The target was a response regulator from Myxococcota, possibly a single domain of the full protein. Its site was a largely hydrophobic patch formed by helices and neighboring loops, with polar and charged residues around the rim.

Target sequence: MRILVVEDQDSIRKMIEALVQARGYSVTAVANGAKAIDVATTDPPKLVLLDLMLPGQYDGFEVCRRLRADPTTRSIPVIIISALDDPDSRAKATDAGANAYYTKPFSPIALLKEIERQVGAG

The starting design was a helical minibinder of 94 residues: SDLEIIRKAAERLIRLLEEEKESADGDDRELLKQFLHRLRGFKEEVEAEEQDSEDAEEVERLLRGFARLIFELFELFRRRRRRRRRRREEEEEQ

The two are predicted to dock like this:
């Protein structure tokens, strides 16, 4: 069972990968939105952990919108992990189609339980 | 179990931080060494409780302790990024 992690900071990306792998998931981790879209459409994951603040052409809101627009990836659960905690960012994430929203720094056990819930809900 | 998950996460984080330490410069290397010492001690506590009866209050204490360690690690990485960004900005002003 594979999780896609989208996070541009190397150390943070590796930390999230380690936490997710500890729960027994396989992980693909990418550093930008364009790669995230490419990986998700080529080899669809069971769930996406998505940072909103990504460099380059596609920020996390746009990544989420594009995943929802494509039939191949439309139904994949998306959990947002973001430093942004304001109501506007949360509303935009919901409008883009995100299933859950966690601010950084997050509770590791709470995040792992949310992943399990989203994947199990099926 | 929650303790098994934290133990495995701590094991993976220890390996990650050992690698980060080997490539880090002096100040970052010392901070990582100190954090590794604390993380290894925490893992031992988890292992001890995992081998015992898994008392509910002790499990909850360890879960909260793990969350604190992750929070501190986020802060450690955030501080490293800010220092590297300031160095680049100073070099660009030259």
């Amino acid at each position: 069972m594979r999780i896609l992690v989208v996070e541009d900071q190397d150390s943070i990306r590796k930390m999230i990968e380690a936490l997710v792998q500890a729960r027994g998931y396989s992980v693909t981790a990418v550093a930008n939105g364009a790669k995230a879209i490419d990986v998700a459409t080529t080899d669809p994951p069971k769930l996406v952990l998505l940072d909103l603040m990504l460099p380059g052409q596609y920020d996390g809101f746009e990544v989420c919108r594009r995943l929802r627009a494509d039939p191949t990836t439309r139904s994949i659960p998306v959990i947002i992990i973001s430093a942004l905690d304001d109501p506007d960012s949360r509303a935009k994430a919901t409008d883009a189609g995100a299933n859950a929203y966690y601010t950084k720094p997050f509770s590791p056990i709470a995040l792992l339980k949310e992943i399990e819930r989203q994947v199990g809900a099926g | 179990s929650d303790l098994e998950i934290i133990r495995k996460a701590a094991e993976r984080l220890i390996r990650l931080l050992e690698e980060e330490k080997e490539s880090a410069d002096g100040d970052d290397r010392e901070l990582l060494k100190q954090f590794l010492h604390r993380l290894r001690g925490f893992k031992e506590e988890v292992e001890a409780e995992e081998q015992d009866s898994e008392d509910a209050e002790e499990v909850e204490r360890l879960l909260r302790g793990f969350a604190r360690l992750i929070f501190e690690l986020f802060e450690l990485f955030r501080r490293r990024r800010r220092r590297r960004r300031r160095r680049r900005e100073e070099e660009e002003e030259q």

The binder's first helix lay along the target from Lys14 to Arg23, while its third helix covered the target's Ile12, Met15 and Leu19 and the stretch from Lys104 to Ile109. All the structures and binding outcomes here were predicted by computation, and none was measured. A script chose the edits, making each mutant from the best design so far.

## Mutant 1: L63I and F74Y

With L63I and F74Y, predicted affinity worsened sharply. In the binder's third helix, Leu63 had rested on the target's Ile109, and Phe74 had sat among the target's Ile12, Met15, Lys104, Pro105 and Phe106. The edits moved a branch point and added a hydroxyl, but no reliable complex emerged to show which mattered.

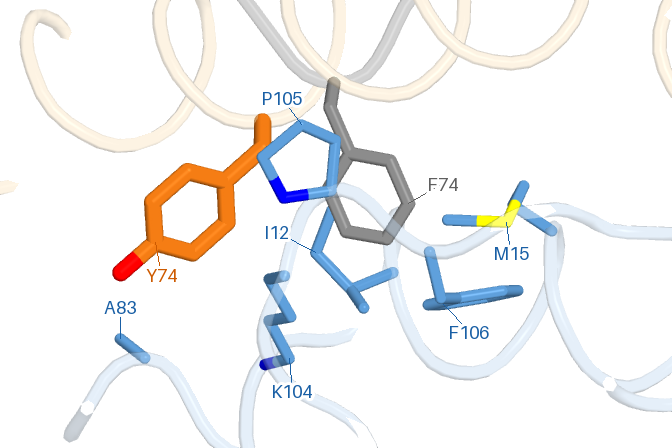
F74Y is shown with the old side chain in gray, the new in orange, and target residues including Ile12, Met15 and Phe106 in blue. Each close-up shows one of several predicted models, with close polar atoms joined by dashes; only those that persist from model to model count as bonds in the text.

## Mutant 2: A9E and L13Y

Relative to the starting design, modelled binding deteriorated badly with A9E and L13Y. In the first helix, Ala9 had grazed the target's Leu19 and Ala22, and Leu13 had leaned on its Met15. The mutant could not be placed with confidence. A charge and a bulky ring may have been hard to accommodate on this nonpolar surface.

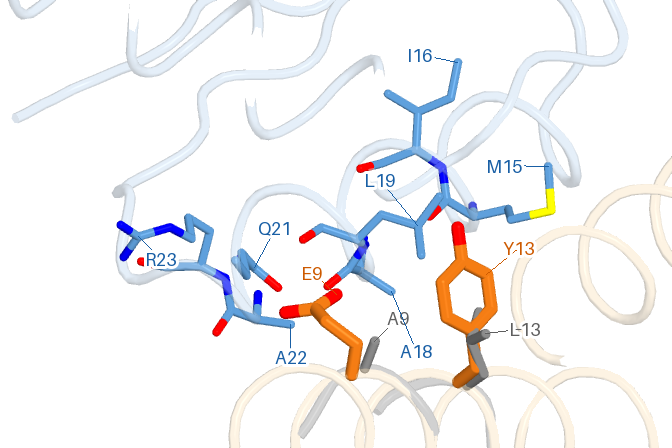
L13Y and A9E are laid onto the earlier pose, near the target's Met15, Leu19 and Ala22.

## Mutant 3: L16F and F66W

L16F and F66W made for a much worse predicted binder. Its Leu16 had lain against the target's Lys14 and Met15, and its Phe66 against the target's Leu19 and Pro108. Both replacements were hydrophobic but larger, so crowding was a plausible cause, though there was no dependable structure to confirm it.

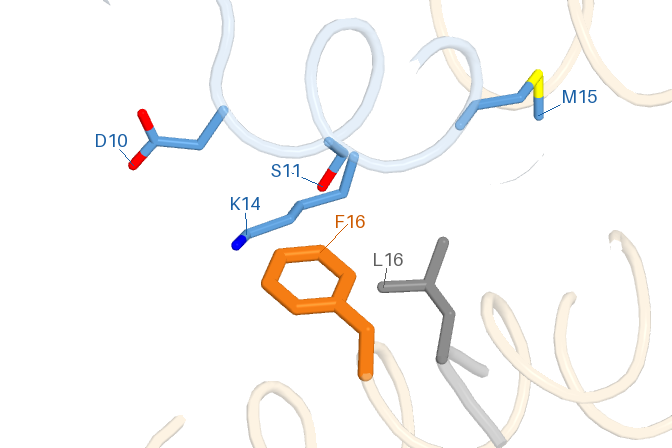
L16F appears beside the target's Lys14 and Met15.

## Mutant 4: L63Q and L73R

Once L63Q and L73R were made, binding was expected to be far poorer. These binder leucines had covered the target's Ile109 and Met15, respectively, and without them the pose became uncertain. An amide and a positive charge were probably poor partners for such greasy side chains.

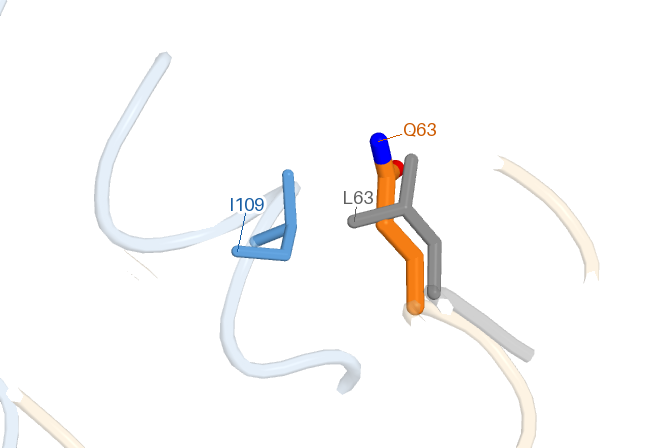
L63Q is laid onto the earlier pose beside the target's Ile109.

## Mutant 5: L13N and L63I

Under L13N and L63I, computed binding was severely impaired. The binder's Leu13 had met the target's Met15, and its Leu63 the target's Ile109, but the new contacts could not be established. Putting polar asparagine against methionine seemed the more disruptive change, although the pairing left that unproven.

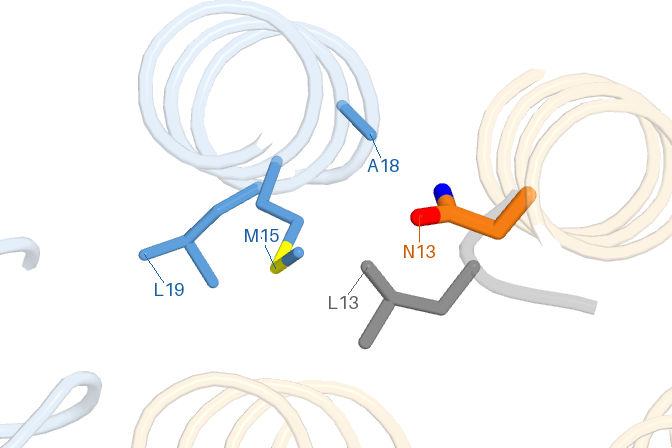
L13N is shown with the target's Met15, Ala18 and Leu19.

## Mutant 6: L16V and F71L

With L16V and F71L, predicted affinity was roughly maintained. The binder's shorter Val16 kept the target's Lys14 but no longer reached its Met15, while Leu71 took over the ring's contact with the target's Pro105. Elsewhere, the binder's Leu13 picked up the target's Ala18, and its Arg80 hydrogen-bonded to the target's Ser11. Smaller hydrophobic residues seemed tolerable here, but the starting design stayed in place.

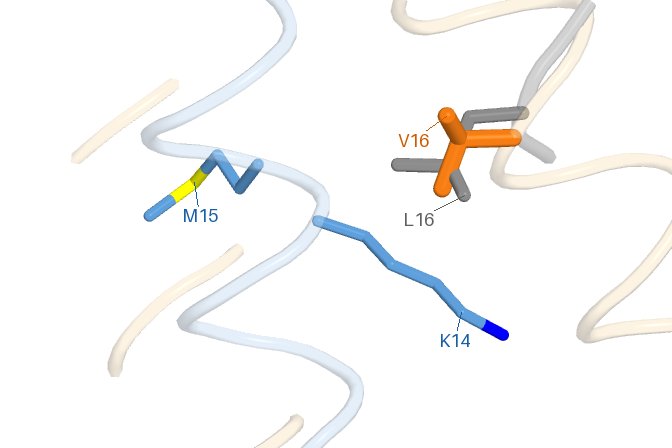
L16V is drawn with the target's Lys14 and Met15.

## Mutant 7: D2E and D55P

Relative to the starting design, modelled binding improved with D2E and D55P. At the tip of the first helix, Glu2 kept the salt bridge that aspartate had made to the target's Lys113. Binder position 55, in a loop, had no lasting target contact before or after. A longer acid might have reached more comfortably, or proline might have stiffened the loop, but the contacts did not explain the gain. Both edits were carried forward.

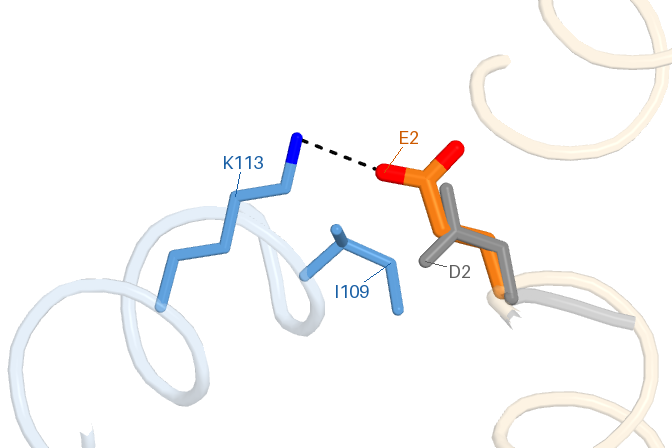
D2E appears with the target's Ile109 and Lys113.

## Mutant 8: R12D and I70M

R12D and I70M made for a far worse binder in the prediction. Its Arg12 had stretched across the target's Ala18, Gln21 and Ala22, hydrogen-bonding to the glutamine, and its Ile70 had nestled against the target's Met15 and Pro108. No trustworthy pose remained. Aspartate presumably lacked arginine's reach, and flexible methionine may have fitted less snugly than isoleucine.

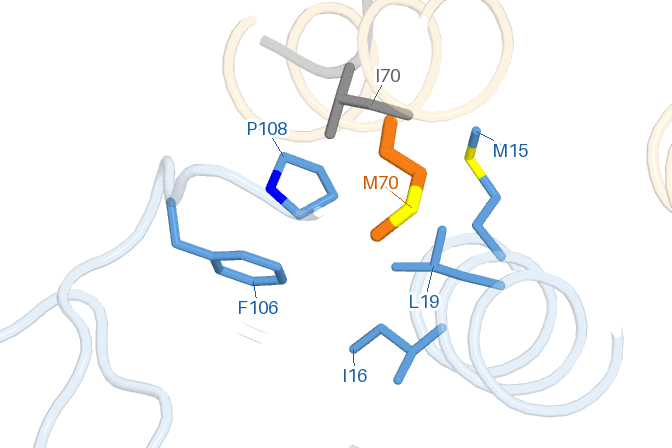
I70M is shown among the target's Met15, Leu19 and Pro108.

## Mutant 9: F66M and F74Y

With F66M and F74Y in place, binding was expected to be much poorer. Both edits altered central rings of the third helix: Phe66 had covered the target's Leu19 and Pro108, and Phe74 had spanned from the target's Ile12 and Met15 to its Lys104–Phe106 loop. The mutant's placement was too uncertain to separate the loss of a ring from the addition of a hydroxyl.

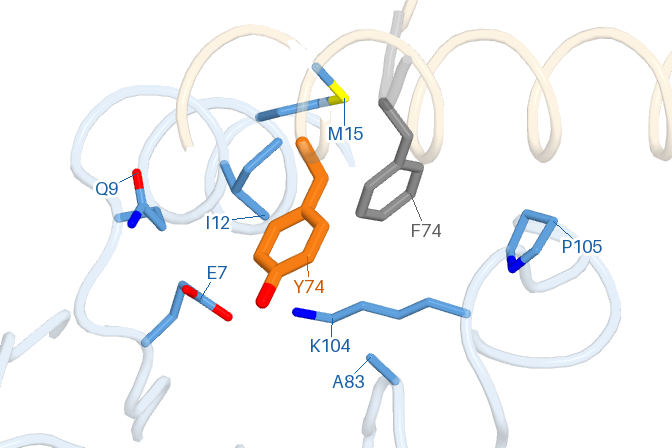
F74Y is drawn near the target's Ile12, Met15, Lys104 and Pro105.

## Mutant 10: L16Y and L73A

Predicted binding under L16Y and L73A was greatly impaired. Both binder leucines had touched the target's Met15, from different helices, and no convincing complex formed without them. Tyrosine may have crowded one side of the methionine while alanine left a gap on the other.

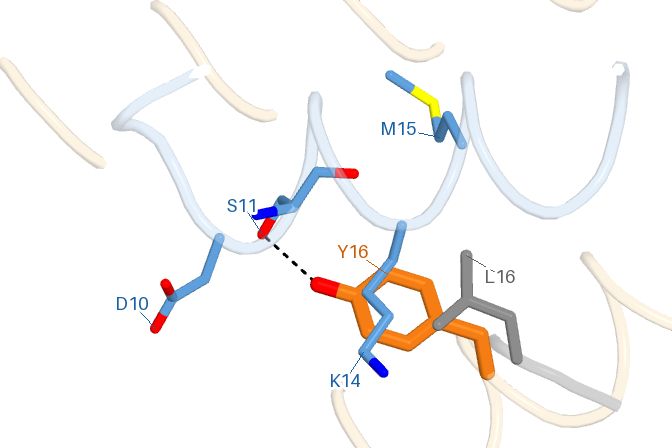
L16Y appears alongside the target's Ser11, Lys14 and Met15.

## Mutant 11: I5D and L73M

With I5D and L73M, computed affinity fell steeply. The binder's Ile5 had lain along the target's Arg23, and its Leu73 on the target's Met15. We might have imagined aspartate pairing with that arginine, but there was no reliable pose to show such a bridge. Lost packing at either position could have been responsible.

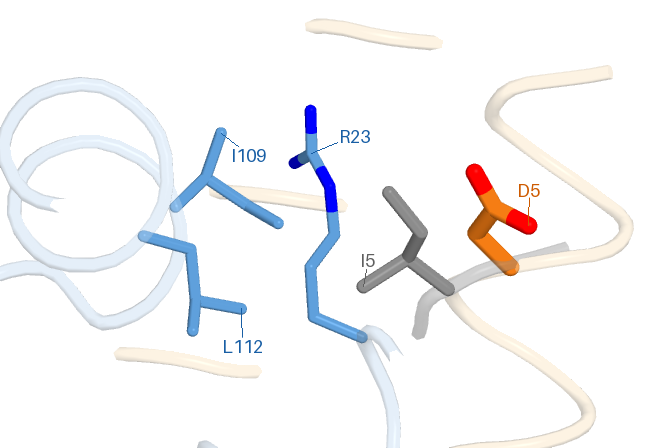
I5D is laid onto the earlier pose, near the target's Arg23, Ile109 and Leu112.

## Mutant 12: I70F and F77I

Relative to the best design so far, modelled binding deteriorated with I70F and F77I. The binder's Phe70 kept the target's Met15 but lost its Pro108, while Ile77 held the target's Ser11 and Ile12 but lost its Met15. The binder's Phe74 also slipped off the target's Lys104. A new salt bridge from the binder's Glu20 to the target's Lys14 apparently could not repay the looser packing.

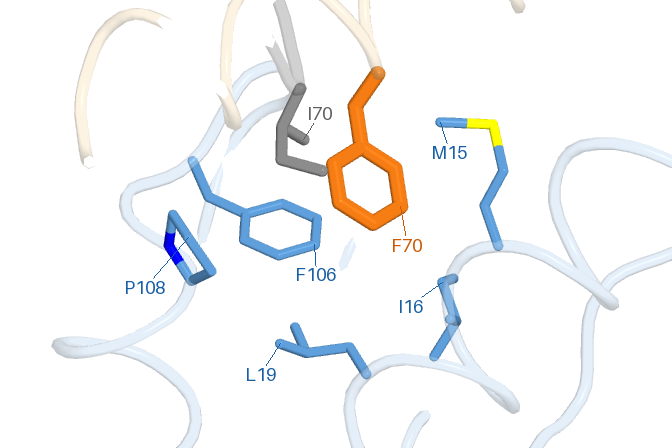
I70F is shown with the target's Met15, Phe106 and Pro108.

## Mutant 13: I5T and R81K

I5T and R81K made for a far better predicted binder. Its Thr5 still lay against the target's Arg23 and now hydrogen-bonded to it as well, while its Lys81 touched the target's Gln9 just as arginine had. Threonine, branched like isoleucine but bearing a hydroxyl, seemed suited to both the carbon stem and the polar tip of arginine. That was the visible change, though neither edit was tested alone. Both were carried forward.

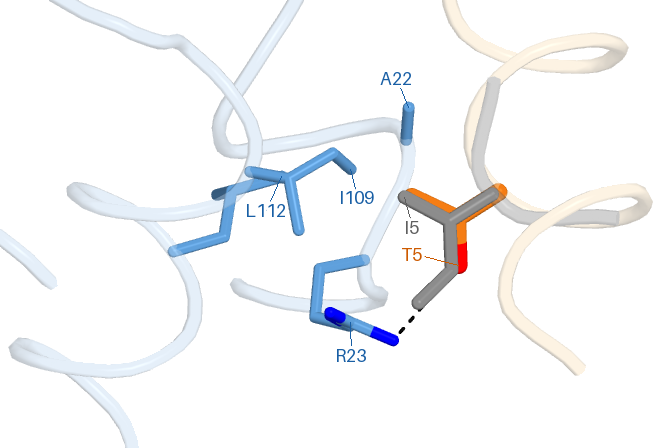
I5T appears beside the target's Ala22 and Arg23.

## Mutant 14: I6E and E20P

Once I6E and E20P were made, binding was expected to be far poorer. The binder's Glu6, like the isoleucine before it, only brushed the target's Ile109. Its Glu20 had hydrogen-bonded to the target's Ser11, close to the like-charged Asp10, whereas proline made no lasting contact.

The binder's Glu19 and Glu22 now engaged the target's Lys14 and Ser11, with Glu22 near that same aspartate. Meanwhile, the binder's Glu2, Arg12 and Phe66 let go of the target's Lys113, Ala22 and Pro108, respectively. Such scattered changes suggested that proline might have distorted the first helix.

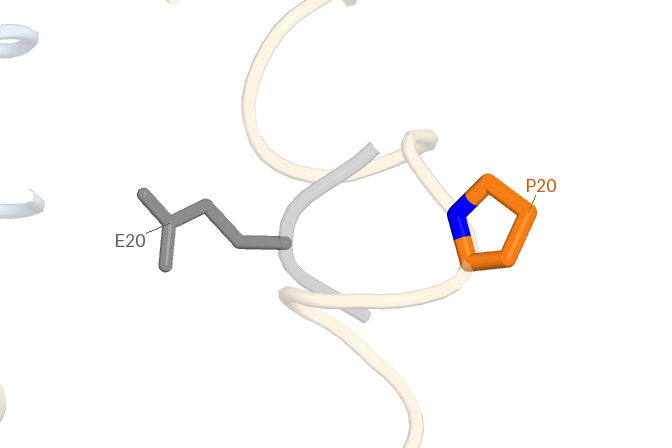
E20P is shown with the old binder laid onto the new pose and no target residue near enough to draw.

## Mutant 15: L63I and A67D

Under L63I and A67D, computed binding was improved. The binder's Ile63 stayed on the target's Ile109. Its Ala67 had touched the target's Pro108, whereas Asp67 lay against the target's Ser107 and hydrogen-bonded to it. That polar pairing may have outweighed the contacts lost by the binder's Leu13 and Phe77, to the target's Ala18 and Met15. Both edits were carried forward, so L63I, present in earlier losses, proved acceptable in this setting.

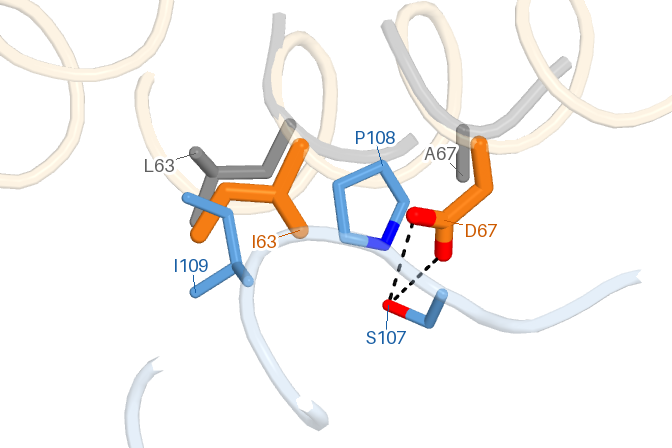
A67D and L63I are drawn with the target's Ser107, Pro108 and Ile109.

## Mutant 16: R12N and L13A

With R12N and L13A, predicted affinity worsened greatly. The binder's Asn12 touched the target's Ala18 and hydrogen-bonded to its backbone, but gave up arginine's hold on the target's Gln21 and Ala22. The binder's Ala13 still met the target's Met15, with less surface to offer, and its Arg80 lost a hydrogen bond to the target's Ser11. The shortened side chains probably left the first helix too little grip.

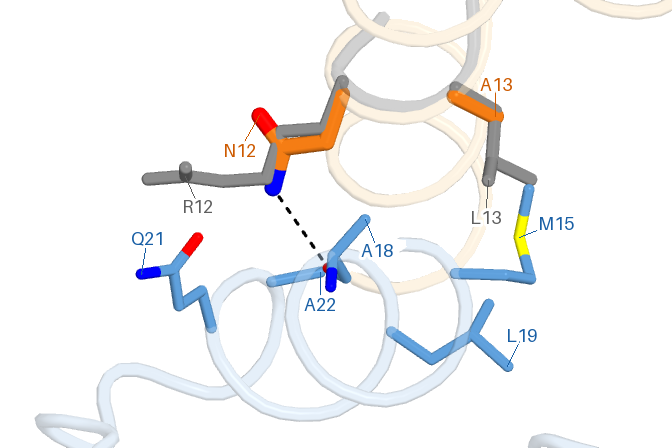
R12N and L13A appear opposite the target's Met15, Ala18, Gln21 and Ala22.

## Mutant 17: E20F and F74Y

Relative to the best design so far, modelled binding stayed about the same with E20F and F74Y. The binder's Phe20 traded a hydrogen bond to the target's Ser11 for packing against its Ser11 and Lys14. The binder's Tyr74 retained the target's Ile12, Lys104 and Pro105 but lost its Met15 and Phe106.

Elsewhere, the binder's Leu13 and Phe77 regained the target's Ala18 and Met15, while its Arg80 released the target's Ser11. Tyrosine could therefore be accommodated here, perhaps because other packing compensated. Neither edit was kept.

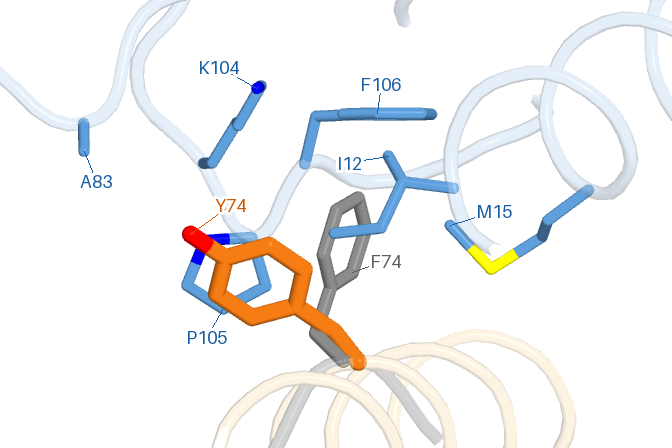
F74Y is shown amid the target's Ile12, Met15, Lys104, Pro105 and Phe106.

## Mutant 18: K8A and L36I

K8A and L36I made for an essentially unchanged binder in the prediction. Its Ala8 touched the target's Ala22 as lysine had, suggesting that the charge contributed little, and position 36 in the second helix remained off the interface. The binder's Phe77 gained the target's Met15, and its Arg80 lost the target's Ser11. These edits were also left behind.

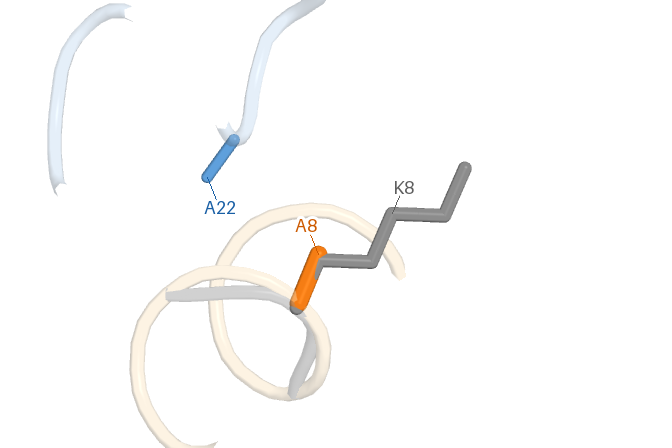
K8A is drawn beside the target's Ala22.

## Mutant 19: A9W and L73F

With A9W and L73F in place, binding was expected to be poorer. Where alanine had hardly reached the surface, the binder's Trp9 pressed on the target's Ala18 and Leu19, and its Phe73 spread beyond the target's Met15 to Ser11 and Ile12. The binder's Glu2 and Phe66 gained the target's Ile109, and its Phe77 the target's Gln9.

However, the salt bridge to the target's Lys113 broke, and the binder's Ile6 and Arg12 left the target's Ile109 and Ala22. The larger rings seemed to buy new contacts by shifting the binder away from established ones.

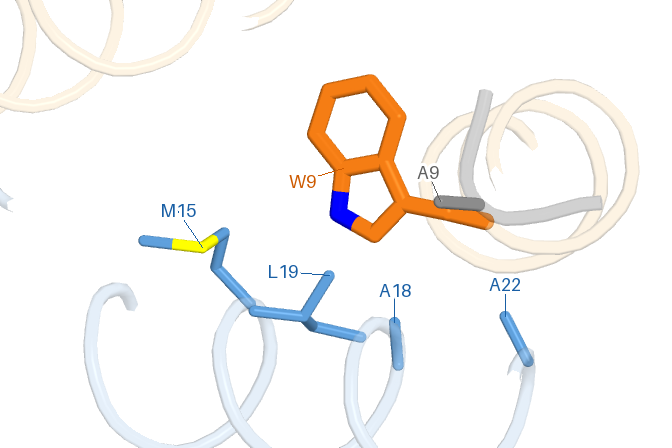
A9W appears with the target's Met15, Ala18, Leu19 and Ala22.

## The final design

The best design overall was mutant 15, which carried D2E, I5T, D55P, L63I, A67D and R81K. It was predicted to bind far better than the start, with a confidently modelled interface.

Final sequence: SELETIRKAAERLIRLLEEEKESADGDDRELLKQFLHRLRGFKEEVEAEEQDSEPAEEVERLIRGFDRLIFELFELFRRRKRRRRRRREEEEEQ

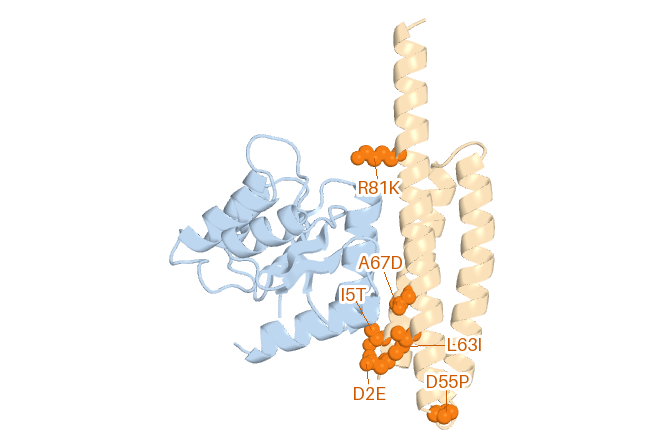
The whole final complex is shown with the target in pale blue, the binder in pale orange, and side chains that differ from the start as orange spheres.

So what did this target want? Because the edits came in pairs, the preferences at single positions remained inferences. At the center, the predictions favored closely fitted hydrophobic side chains: binder leucines 13, 16 and 73 around the target's Met15, the binder's Phe66 and Ile70 on the target's Pro108, and its Phe74 and Phe77 over the target's Ile12. Leucine or isoleucine at binder position 63 covered the target's Ile109.

At the rim, they favored matched polar partners: the binder's Glu2 for the target's Lys113 and Arg23, its Thr5 for the target's Arg23, its long Arg12 for the target's Gln21, and its Asp67 for the target's Ser107. Binder positions 8 and 71 appeared to accept smaller residues.

The predictions argued against larger rings at binder positions 9, 13, 16, 66, 70 and 73, against charged, polar or tiny replacements for the central leucines, and against a shortened Arg12, an aspartate at position 5 or a proline within the first helix. They favored keeping the hydrophobic center intact and adding hydrogen bonds around its edge.